Q: The target is a DUF1203 domain-containing protein from Actinomycetes: MTFQIHAIPTADLTLIRATATEQITAEGGEPARCCLRDAVAGDDLLLANYEPPLPEGTPYRETGAVFVHAEPCAGPESTDRYPSDWHRRPQVLRAYDARGWIHPATTVHDGTDPESAIVKQLAEPGVAWIHSRNVAYGCYMFTITAAGGR

The starting design is a 67-residue minibinder: VSLLELLRRAFKLSAEEEERVREAIRNSNFSERRRKNIMEVIRIIRETGDPRLLRRFRKYLRKRFGI

The two are predicted to dock like this:
């Protein structure tokens, strides 16, 4: 075990569910960040503006749209495997150092072996965590840390 | 416990702020689910002291209720 994946934390999900105004009936395939799965057609979703946590003071904080289920859901299927629905999709692996600055190990994988790409990137000196992001639209998908999370 | 009472307790609202909250509640249908989630956010903030969560919730309160 060399990495862990993190959906949006429960506290942040509770805030999103308390405050989001955009409720959408899923058409199917919308990537839900509460459970790291594609939504099923008919699911009740919220589309919310979300800023993934980074250390205070970094200029690299970003806010963008995420889908989450309007009701609490089962959460991710696992914490130590790449999300099963999201294989074969290109992603930016945006690496950060402990200050929350973008690390030069930042790369793109083509979706064929995302776990190998993650392990390789976490092995680079000074990488503290990773944000996986869509390539075209750049949307935040999930956070990745080394196994043990420390 | 009503949404107004939750906010009054958590944020020590002035009389004018209380009126803005009452007006916003009257003009919108706040679901029981949303009220429960707001109560839970307040509980989490109080228990953890998370300044990031508090900042985001205060931004929502200002936008939605003017407080």
């Amino acid at each position: 075990m060399t990495f862990q994946i993190h959906a949006i934390p429960t506290a942040d999900l509770t805030l999103i569910r308390a405050t989001a105004t955009e409720q959408i009936t899923a058409e199917g395939g919308e990537p839900a960040r509460c459970c790291l799965r594609d939504a099923v057609a008919g699911d009740d979703l919220l589309l919310a503006n979300y800023e993934p946590p980074l250390p205070e003071g970094t200029p690299y904080r970003e806010t963008g749209a995420v889908f989450v289920h309007a009701e609490p859901c089962a959460g991710p299927e696992s914490t130590d495997r790449y999300p099963s629905d999201w294989h074969r999709r290109p992603q930016v692996l945006r690496a950060y150092d402990a200050r929350g600055w973008i690390h030069p190990a930042t790369t793109v994988h083509d979706g064929t072996d995302p776990e190998s790409a993650i392990v390789k990137q976490l092995a680079e000196p000074g990488v503290a965590w990773i944000h996986s992001r869509n390539v075209a639209y750049g949307c935040y998908m999930f956070t990745i840390t080394a196994a043990g999370g420390r | 416990v009503s949404l107004l009472e939750l906010l009054r307790r958590a944020f020590k609202l002035s009389a004018e702020e209380e009126e803005r909250v009452r007006e916003a509640i009257r003009n919108s249908n706040f679901s029981e689910r949303r009220r429960k989630n707001i109560m839970e956010v307040i509980r989490i903030i109080r228990e953890t002291g998370d300044p990031r969560l508090l900042r985001r919730f205060r931004k929502y309160l200002r936008k939605r209720f003017g407080i």

Where do they meet?

A: The binder's third and fourth helices lie against a target helix running from Ala11 to Thr19. Binder Val41, Leu53 and Phe57 gather around the target's Leu15, while binder arginines form salt bridges with the target's Asp12 and its loop residues Glu51, Glu56 and Glu71. Every verdict on binding comes from a prediction, with structures and outcomes alike computed rather than measured.

Q: Does mutating the binder's glutamate 40 to threonine and arginine 52 to proline sacrifice binding strength?

A: Yes, predicted strength falls sharply, and the candidate has no reliable placement. In the starting design, which remains the incumbent, Glu40 touches target Thr14 and Arg52 pairs with target Asp12. Proline removes that charge and may disturb the fourth helix, though either mutation could contribute.

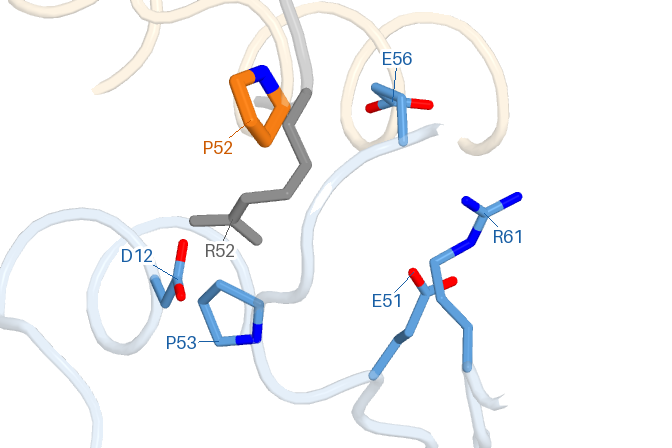
Arginine 52 to proline, with the old side chain gray, the new one orange, and target residues including Asp12 and Pro53 blue. Each close-up shows one of several predicted models, with close polar atoms joined by dashes; some don't hold up in repeat predictions, and the text doesn't count them.

Q: Do isoleucine 44 to threonine and tyrosine 60 to serine compromise binding relative to the incumbent?

A: Yes, modelled binding weakens. Ile44 rests on target Ala11 and Thr14, whereas threonine only grazes Ala11. Ser60 still meets target Thr19. Both replacements are smaller and polar, so lost nonpolar surface is a plausible cause.

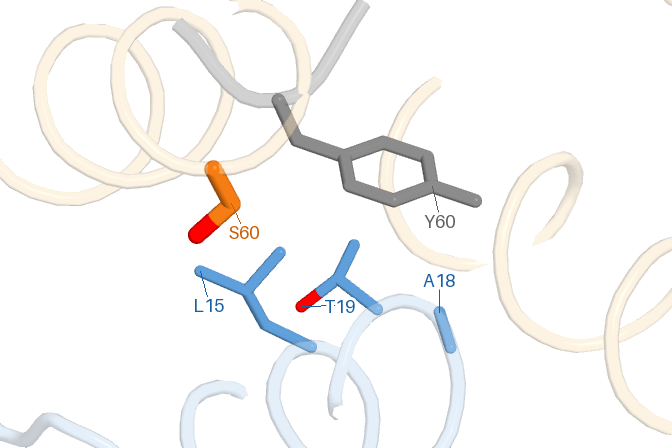
Tyrosine 60 to serine, beside target Leu15, Ala18 and Thr19.

Q: Is binding worse or better with phenylalanine 57 to leucine?

A: Worse, by prediction. Leucine still reaches target Leu15, but binder Leu53 loses that residue and binder Ile44 loses target Thr14. The larger ring may help hold the neighboring side chains in place.

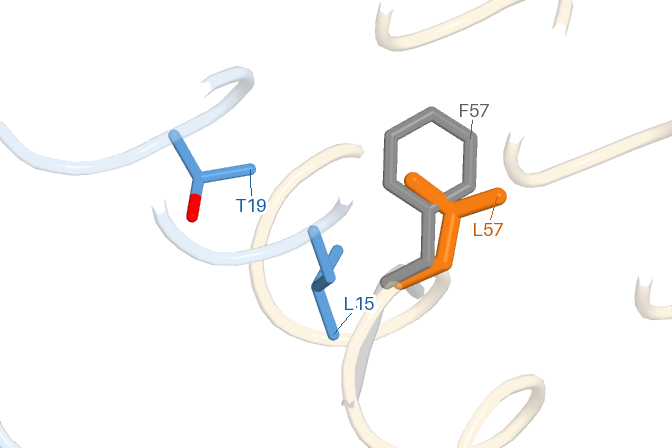
Phenylalanine 57 to leucine, beside target Leu15 and Thr19.

Q: Is strength sacrificed with asparagine 37 to glutamate, arginine 52 to methionine and leucine 53 to alanine?

A: Yes, the computed loss is large, with no trustworthy bound arrangement. In the incumbent, Asn37 lies against target Arg17 and Ala18, Arg52 pairs with target Asp12, and Leu53 covers target Ala11 and Leu15. Charge and packing change together, so their effects cannot be separated.

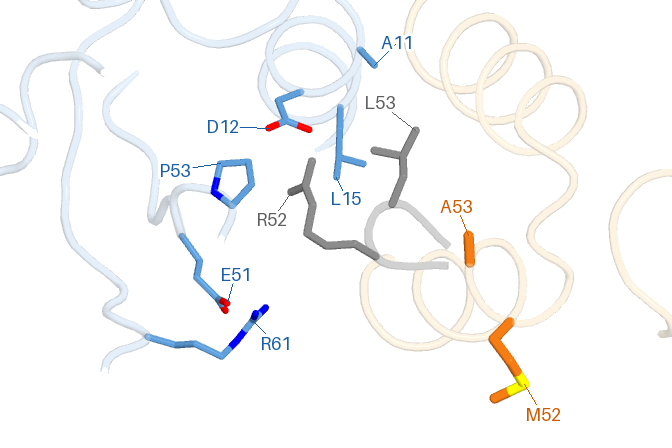
Arginine 52 to methionine and leucine 53 to alanine, overlaid on the earlier design's pose near target Ala11, Asp12 and Leu15.

Q: Does glutamate 40 to glutamine compromise binding?

A: No, it roughly matches the incumbent in the prediction, and is not adopted. Both side chains lean on target Thr14, suggesting that this contact does not need a negative charge.

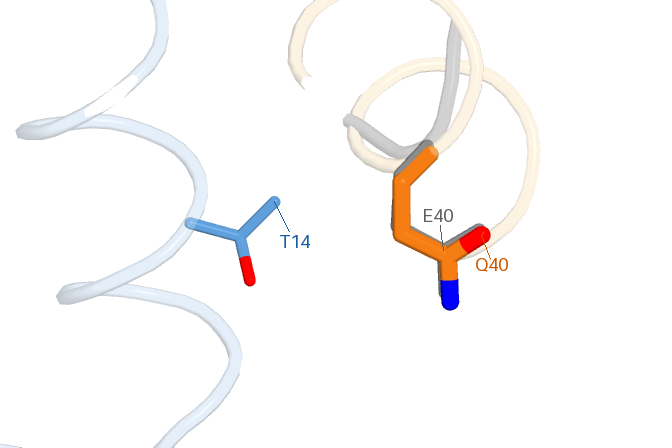
Glutamate 40 to glutamine, beside target Thr14.

Q: Is binding worse or better with tyrosine 60 to phenylalanine and phenylalanine 65 to leucine?

A: Better, as modelled, and this candidate becomes the incumbent. Phe60 keeps the contact with target Thr19 without a hydroxyl, and binder Ile38 now reaches target Ala18. Position 65 has no lasting target contact before or after, but could act through the fold, so neither mutation earns sole credit.

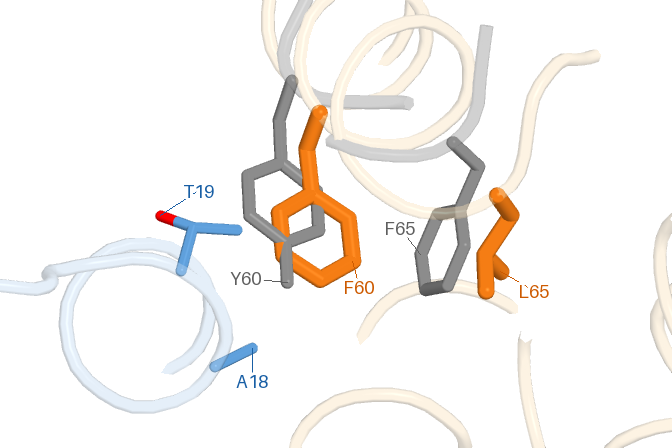
Tyrosine 60 to phenylalanine and phenylalanine 65 to leucine, with target Ala18 and Thr19.

Q: Does arginine 33 to lysine sacrifice strength?

A: No, predicted strength improves, and lysine is kept. It preserves the salt bridge to target Glu71. Elsewhere, binder Pro51, Arg52 and Leu53 gain contacts with target Glu56, Glu51 and Asp12 respectively, although Leu53 leaves target Leu15. The benefit may come from a small resettling of the binder.

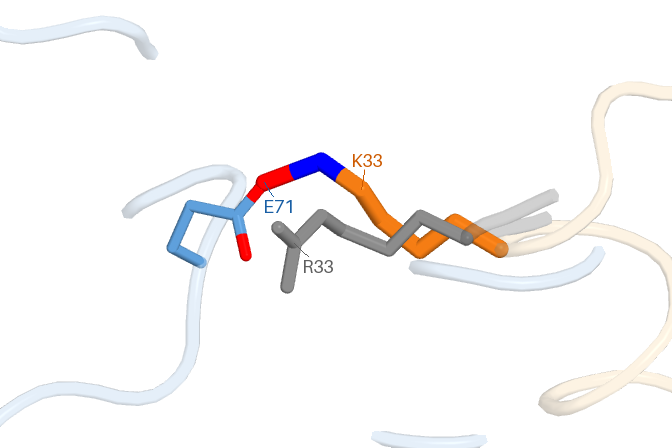
Arginine 33 to lysine, beside target Glu71.

Q: Does leucine 53 to isoleucine compromise binding relative to that incumbent?

A: Yes, it is expected to bind less well. Isoleucine keeps target Ala11 and Asp12 and adds Leu15, but binder Pro51 loses target Glu56, and binder Arg52 loses its packing and backbone hydrogen bond with target Glu51. Those losses seem to outweigh the local gain here.

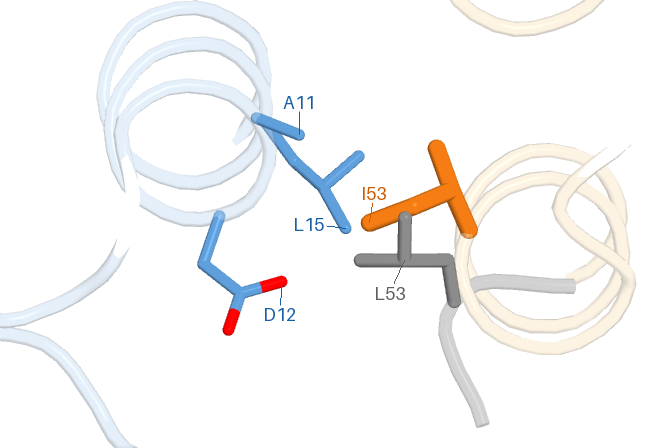
Leucine 53 to isoleucine, beside target Ala11, Asp12 and Leu15.

Q: Is binding worse or better with leucine 6 to alanine and asparagine 37 to isoleucine?

A: Worse, in the model. Ile37 retains target Ala18 but gives up target Arg17, and binder Ile38 slips off Ala18. A polar amide may suit this spot better. Position 6 has no stable target contact, though shrinking it could loosen the binder's fold.

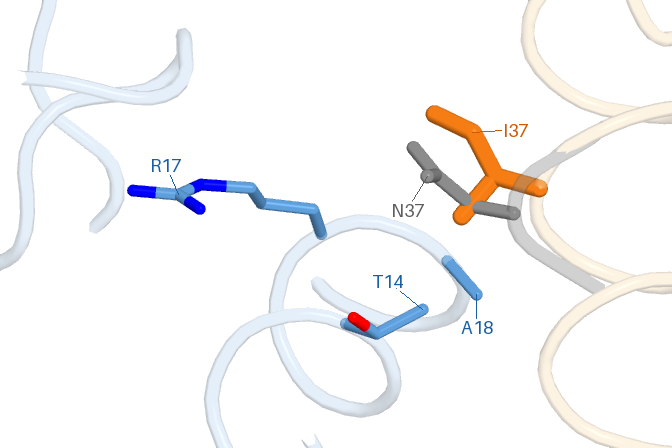
Asparagine 37 to isoleucine, beside target Thr14, Arg17 and Ala18.

Q: Do isoleucine 44 to tryptophan and proline 51 to threonine sacrifice strength?

A: Yes, a great deal of predicted strength goes. Trp44 still touches target Ala11, but Thr51 lacks proline's contact with target Glu56, and binder Arg52 stops packing against target Glu51. The bulky ring, the missing proline or both may shift the fourth helix.

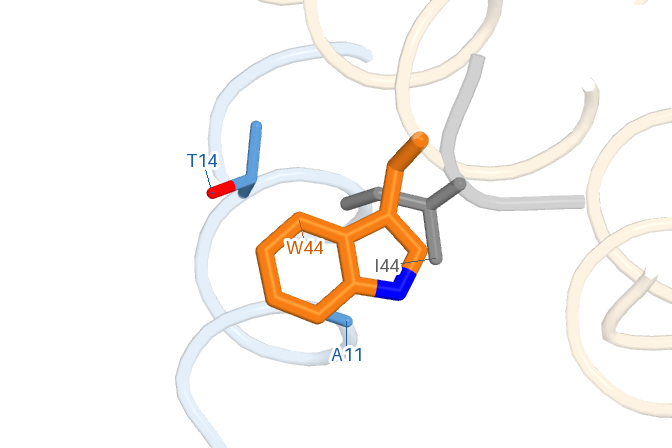
Isoleucine 44 to tryptophan, beside target Ala11 and Thr14.

Q: Does arginine 56 to threonine compromise binding?

A: No, it is a computed improvement and carries forward. Arginine's hydrogen bonds to target Asn49 disappear, yet threonine stays against target Leu15 and binder Leu53 regains it. A compact side chain may leave more room to pack around that leucine, and exposed hydrogen bonds often contribute little because water competes for them.

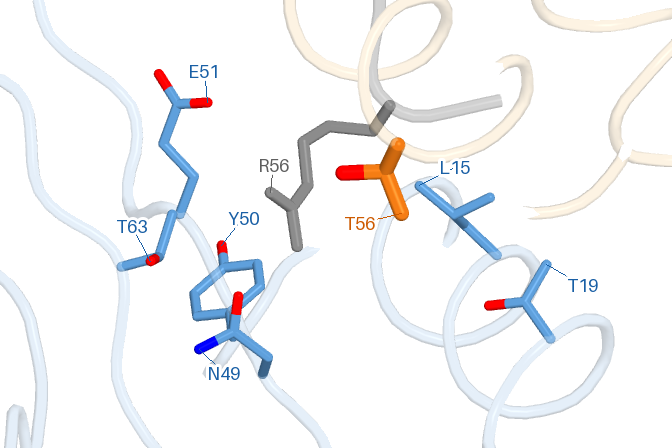
Arginine 56 to threonine, near target Leu15, Asn49 and Glu51.

Q: Is binding worse or better with arginine 26 to alanine, asparagine 27 to arginine and leucine 53 to isoleucine?

A: Better, by prediction, and all three join the incumbent. Positions 26 and 27, in the second helix, make no persistent target contact, while Ile53 keeps target Leu15 and drops target Asp12. These contacts do not explain the gain. Isoleucine alone is unfavorable in the earlier design, so either its effect depends on its surroundings, now including binder Thr56, or the other two mutations compensate.

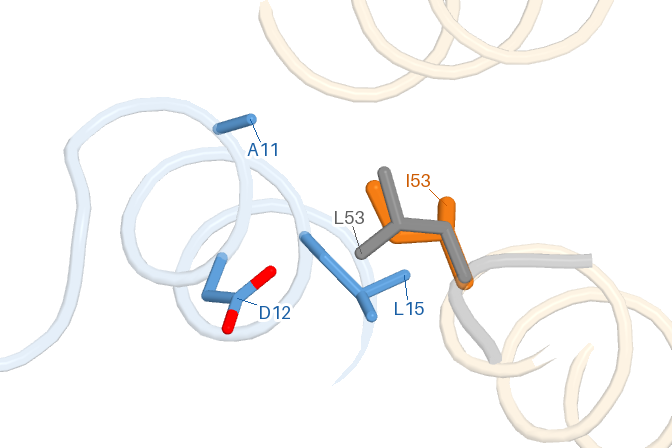
Leucine 53 to isoleucine, with target Ala11, Asp12 and Leu15.

Q: Do glutamate 40 to aspartate and arginine 55 to leucine sacrifice strength?

A: Yes, modelled strength drops steeply. Arg55 forms salt bridges with target Glu51 and Glu56, whereas leucine finds no regular partner. The shorter Asp40 only brushes target Thr14. Lost charge pairing is a likely cause, though this candidate does not isolate it.

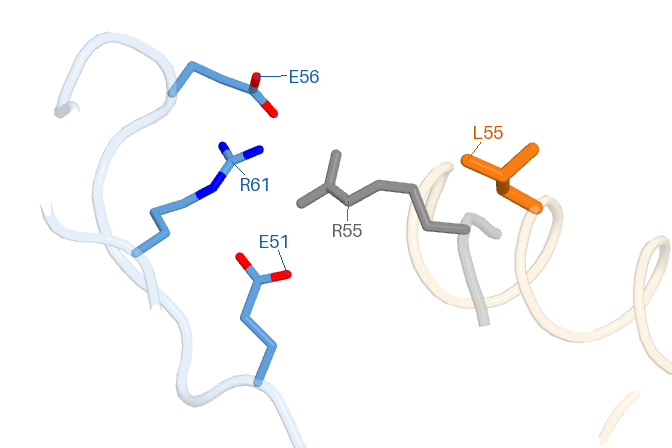
Arginine 55 to leucine, near target Glu51, Glu56 and Arg61.

Q: Does arginine 52 to tryptophan compromise binding?

A: Yes, severely, according to the prediction. Tryptophan lies against target Asp12, Leu15, Tyr50 and Glu51, but forfeits arginine's salt bridge to Asp12 and hydrogen bond to the Glu51 backbone. Broad packing apparently cannot replace those polar interactions at this acidic patch.

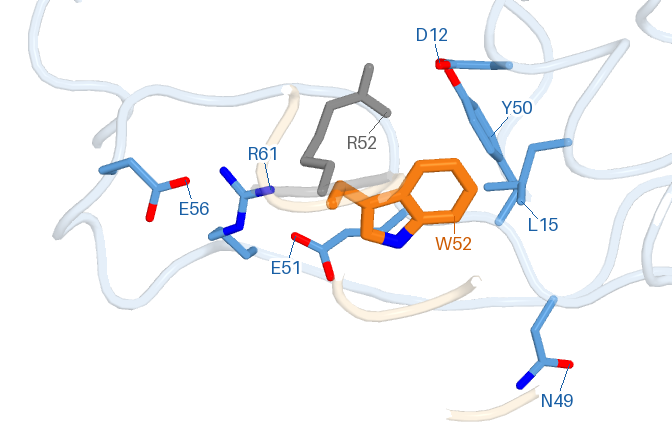
Arginine 52 to tryptophan, near target Asp12, Leu15, Tyr50 and Glu51.

Q: Is binding worse or better with isoleucine 53 to valine?

A: Neither; predicted binding is about the same, and isoleucine stays. Both branched side chains reach target Leu15, so isoleucine's extra carbon seems to add little.

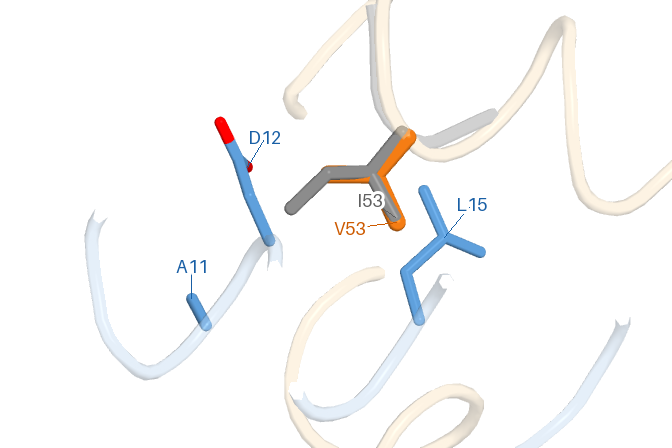
Isoleucine 53 to valine, beside target Ala11, Asp12 and Leu15.

Q: Do valine 21 to alanine and threonine 56 to arginine sacrifice strength?

A: Yes, computed strength declines. The restored arginine touches target Leu15 as threonine does, without adding a salt bridge, and position 21 has no sustained target contact either way. This agrees with the earlier preference for threonine, although Ala21 might also weaken the fold.

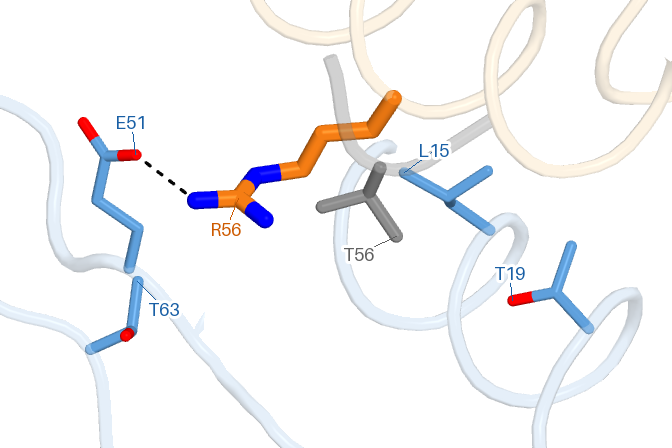
Threonine 56 to arginine, near target Leu15, Thr19 and Glu51.

Q: Does arginine 55 to asparagine compromise binding?

A: Yes, the expected loss is large. The short, neutral side chain loses the bridges to target Glu51 and Glu56, and binder Pro51 and Arg52 lose packing against the same loop. As a lone mutation, it supports the inference that a long, positive side chain matters here, despite the like charge of target Arg61 nearby.

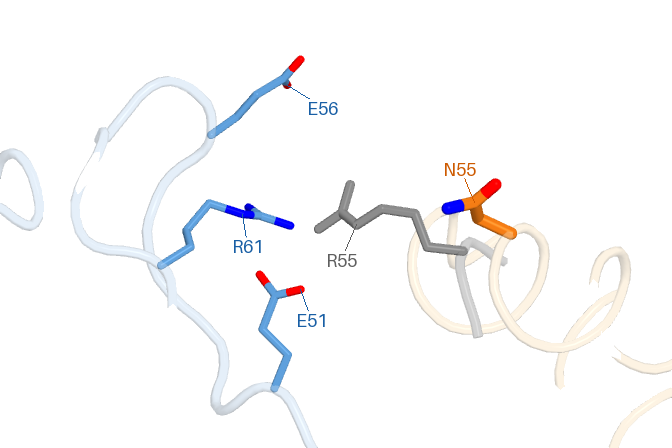
Arginine 55 to asparagine, near target Glu51, Glu56 and Arg61.

Q: Is binding worse or better with isoleucine 38 to leucine?

A: Worse, as predicted. Leucine still meets target Ala18, but binder Arg34, Asn37 and Phe57 lose their packing against target Ala18, Arg17 and Leu15 respectively. The two side chains are the same size, so the different branching probably unsettles the neighbors.

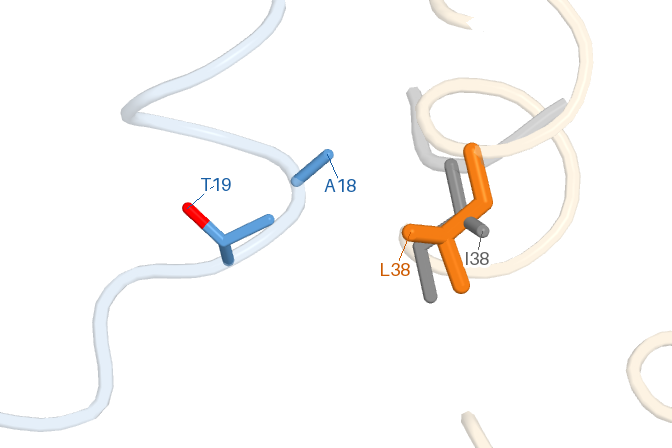
Isoleucine 38 to leucine, beside target Ala18 and Thr19.

Q: Does valine 41 to phenylalanine sacrifice strength?

A: Yes, modelled binding is far weaker. The ring touches target Thr14 and Leu15 just as valine does, while binder Arg34 loses its packing on target Ala18. It may be too bulky for a place where the helices lie close, though the contacts only partly explain so large a drop.

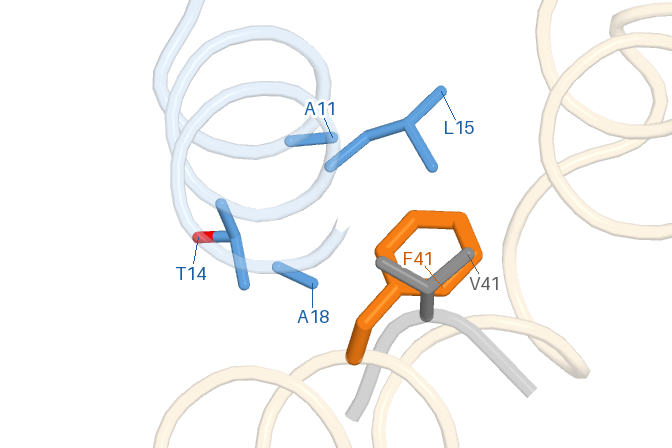
Valine 41 to phenylalanine, near target Thr14, Leu15 and Ala18.

Q: Which design comes out best overall?

A: The incumbent carrying Ala26, Arg27, Lys33, Ile53, Thr56, Phe60 and Leu65, which has a confidently modelled interface and is predicted to bind far better than the start. Its sequence is: VSLLELLRRAFKLSAEEEERVREAIARSNFSEKRRKNIMEVIRIIRETGDPRILRTFRKFLRKRLGI

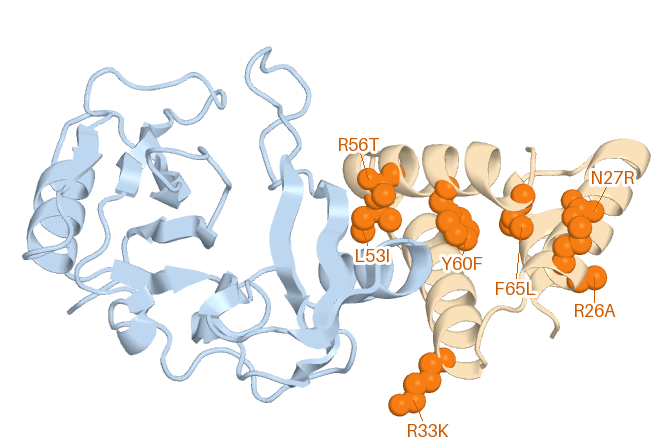
The whole final complex, with the target pale blue, the binder pale orange, and side chains that differ from the start as orange spheres.

Q: What does this target want from a binder?

A: The predictions favor close, mostly nonpolar packing along the target helix, flanked by positive charges. Binder Val41, Ile53, Thr56 and Phe57 surround target Leu15. The preferred side chains are small at 41, compact at 56 and aromatic at 57, with isoleucine or valine serving at 53. Binder Ile44, Ile38 and Phe60 extend the packing to target Ala11, Ala18 and Thr19 respectively.

Among the charges, the clearest preferences are binder Arg52, facing target Asp12 and the Glu51 backbone, and binder Arg55, facing target Glu51 and Glu56. Lysine is favored over arginine at 33, opposite target Glu71, while 40 accepts glutamate or glutamine. Binder Arg34 hydrogen bonds to the target backbone at Ala18 and Ala20, though no candidate tests it.

The predictions argue against neutral replacements at 52 or 55, a large ring at 41, and leucine at 38 or 57. Keeping binder Asn37, Ile44 and Pro51 also looks prudent, though that evidence comes only from combined mutations.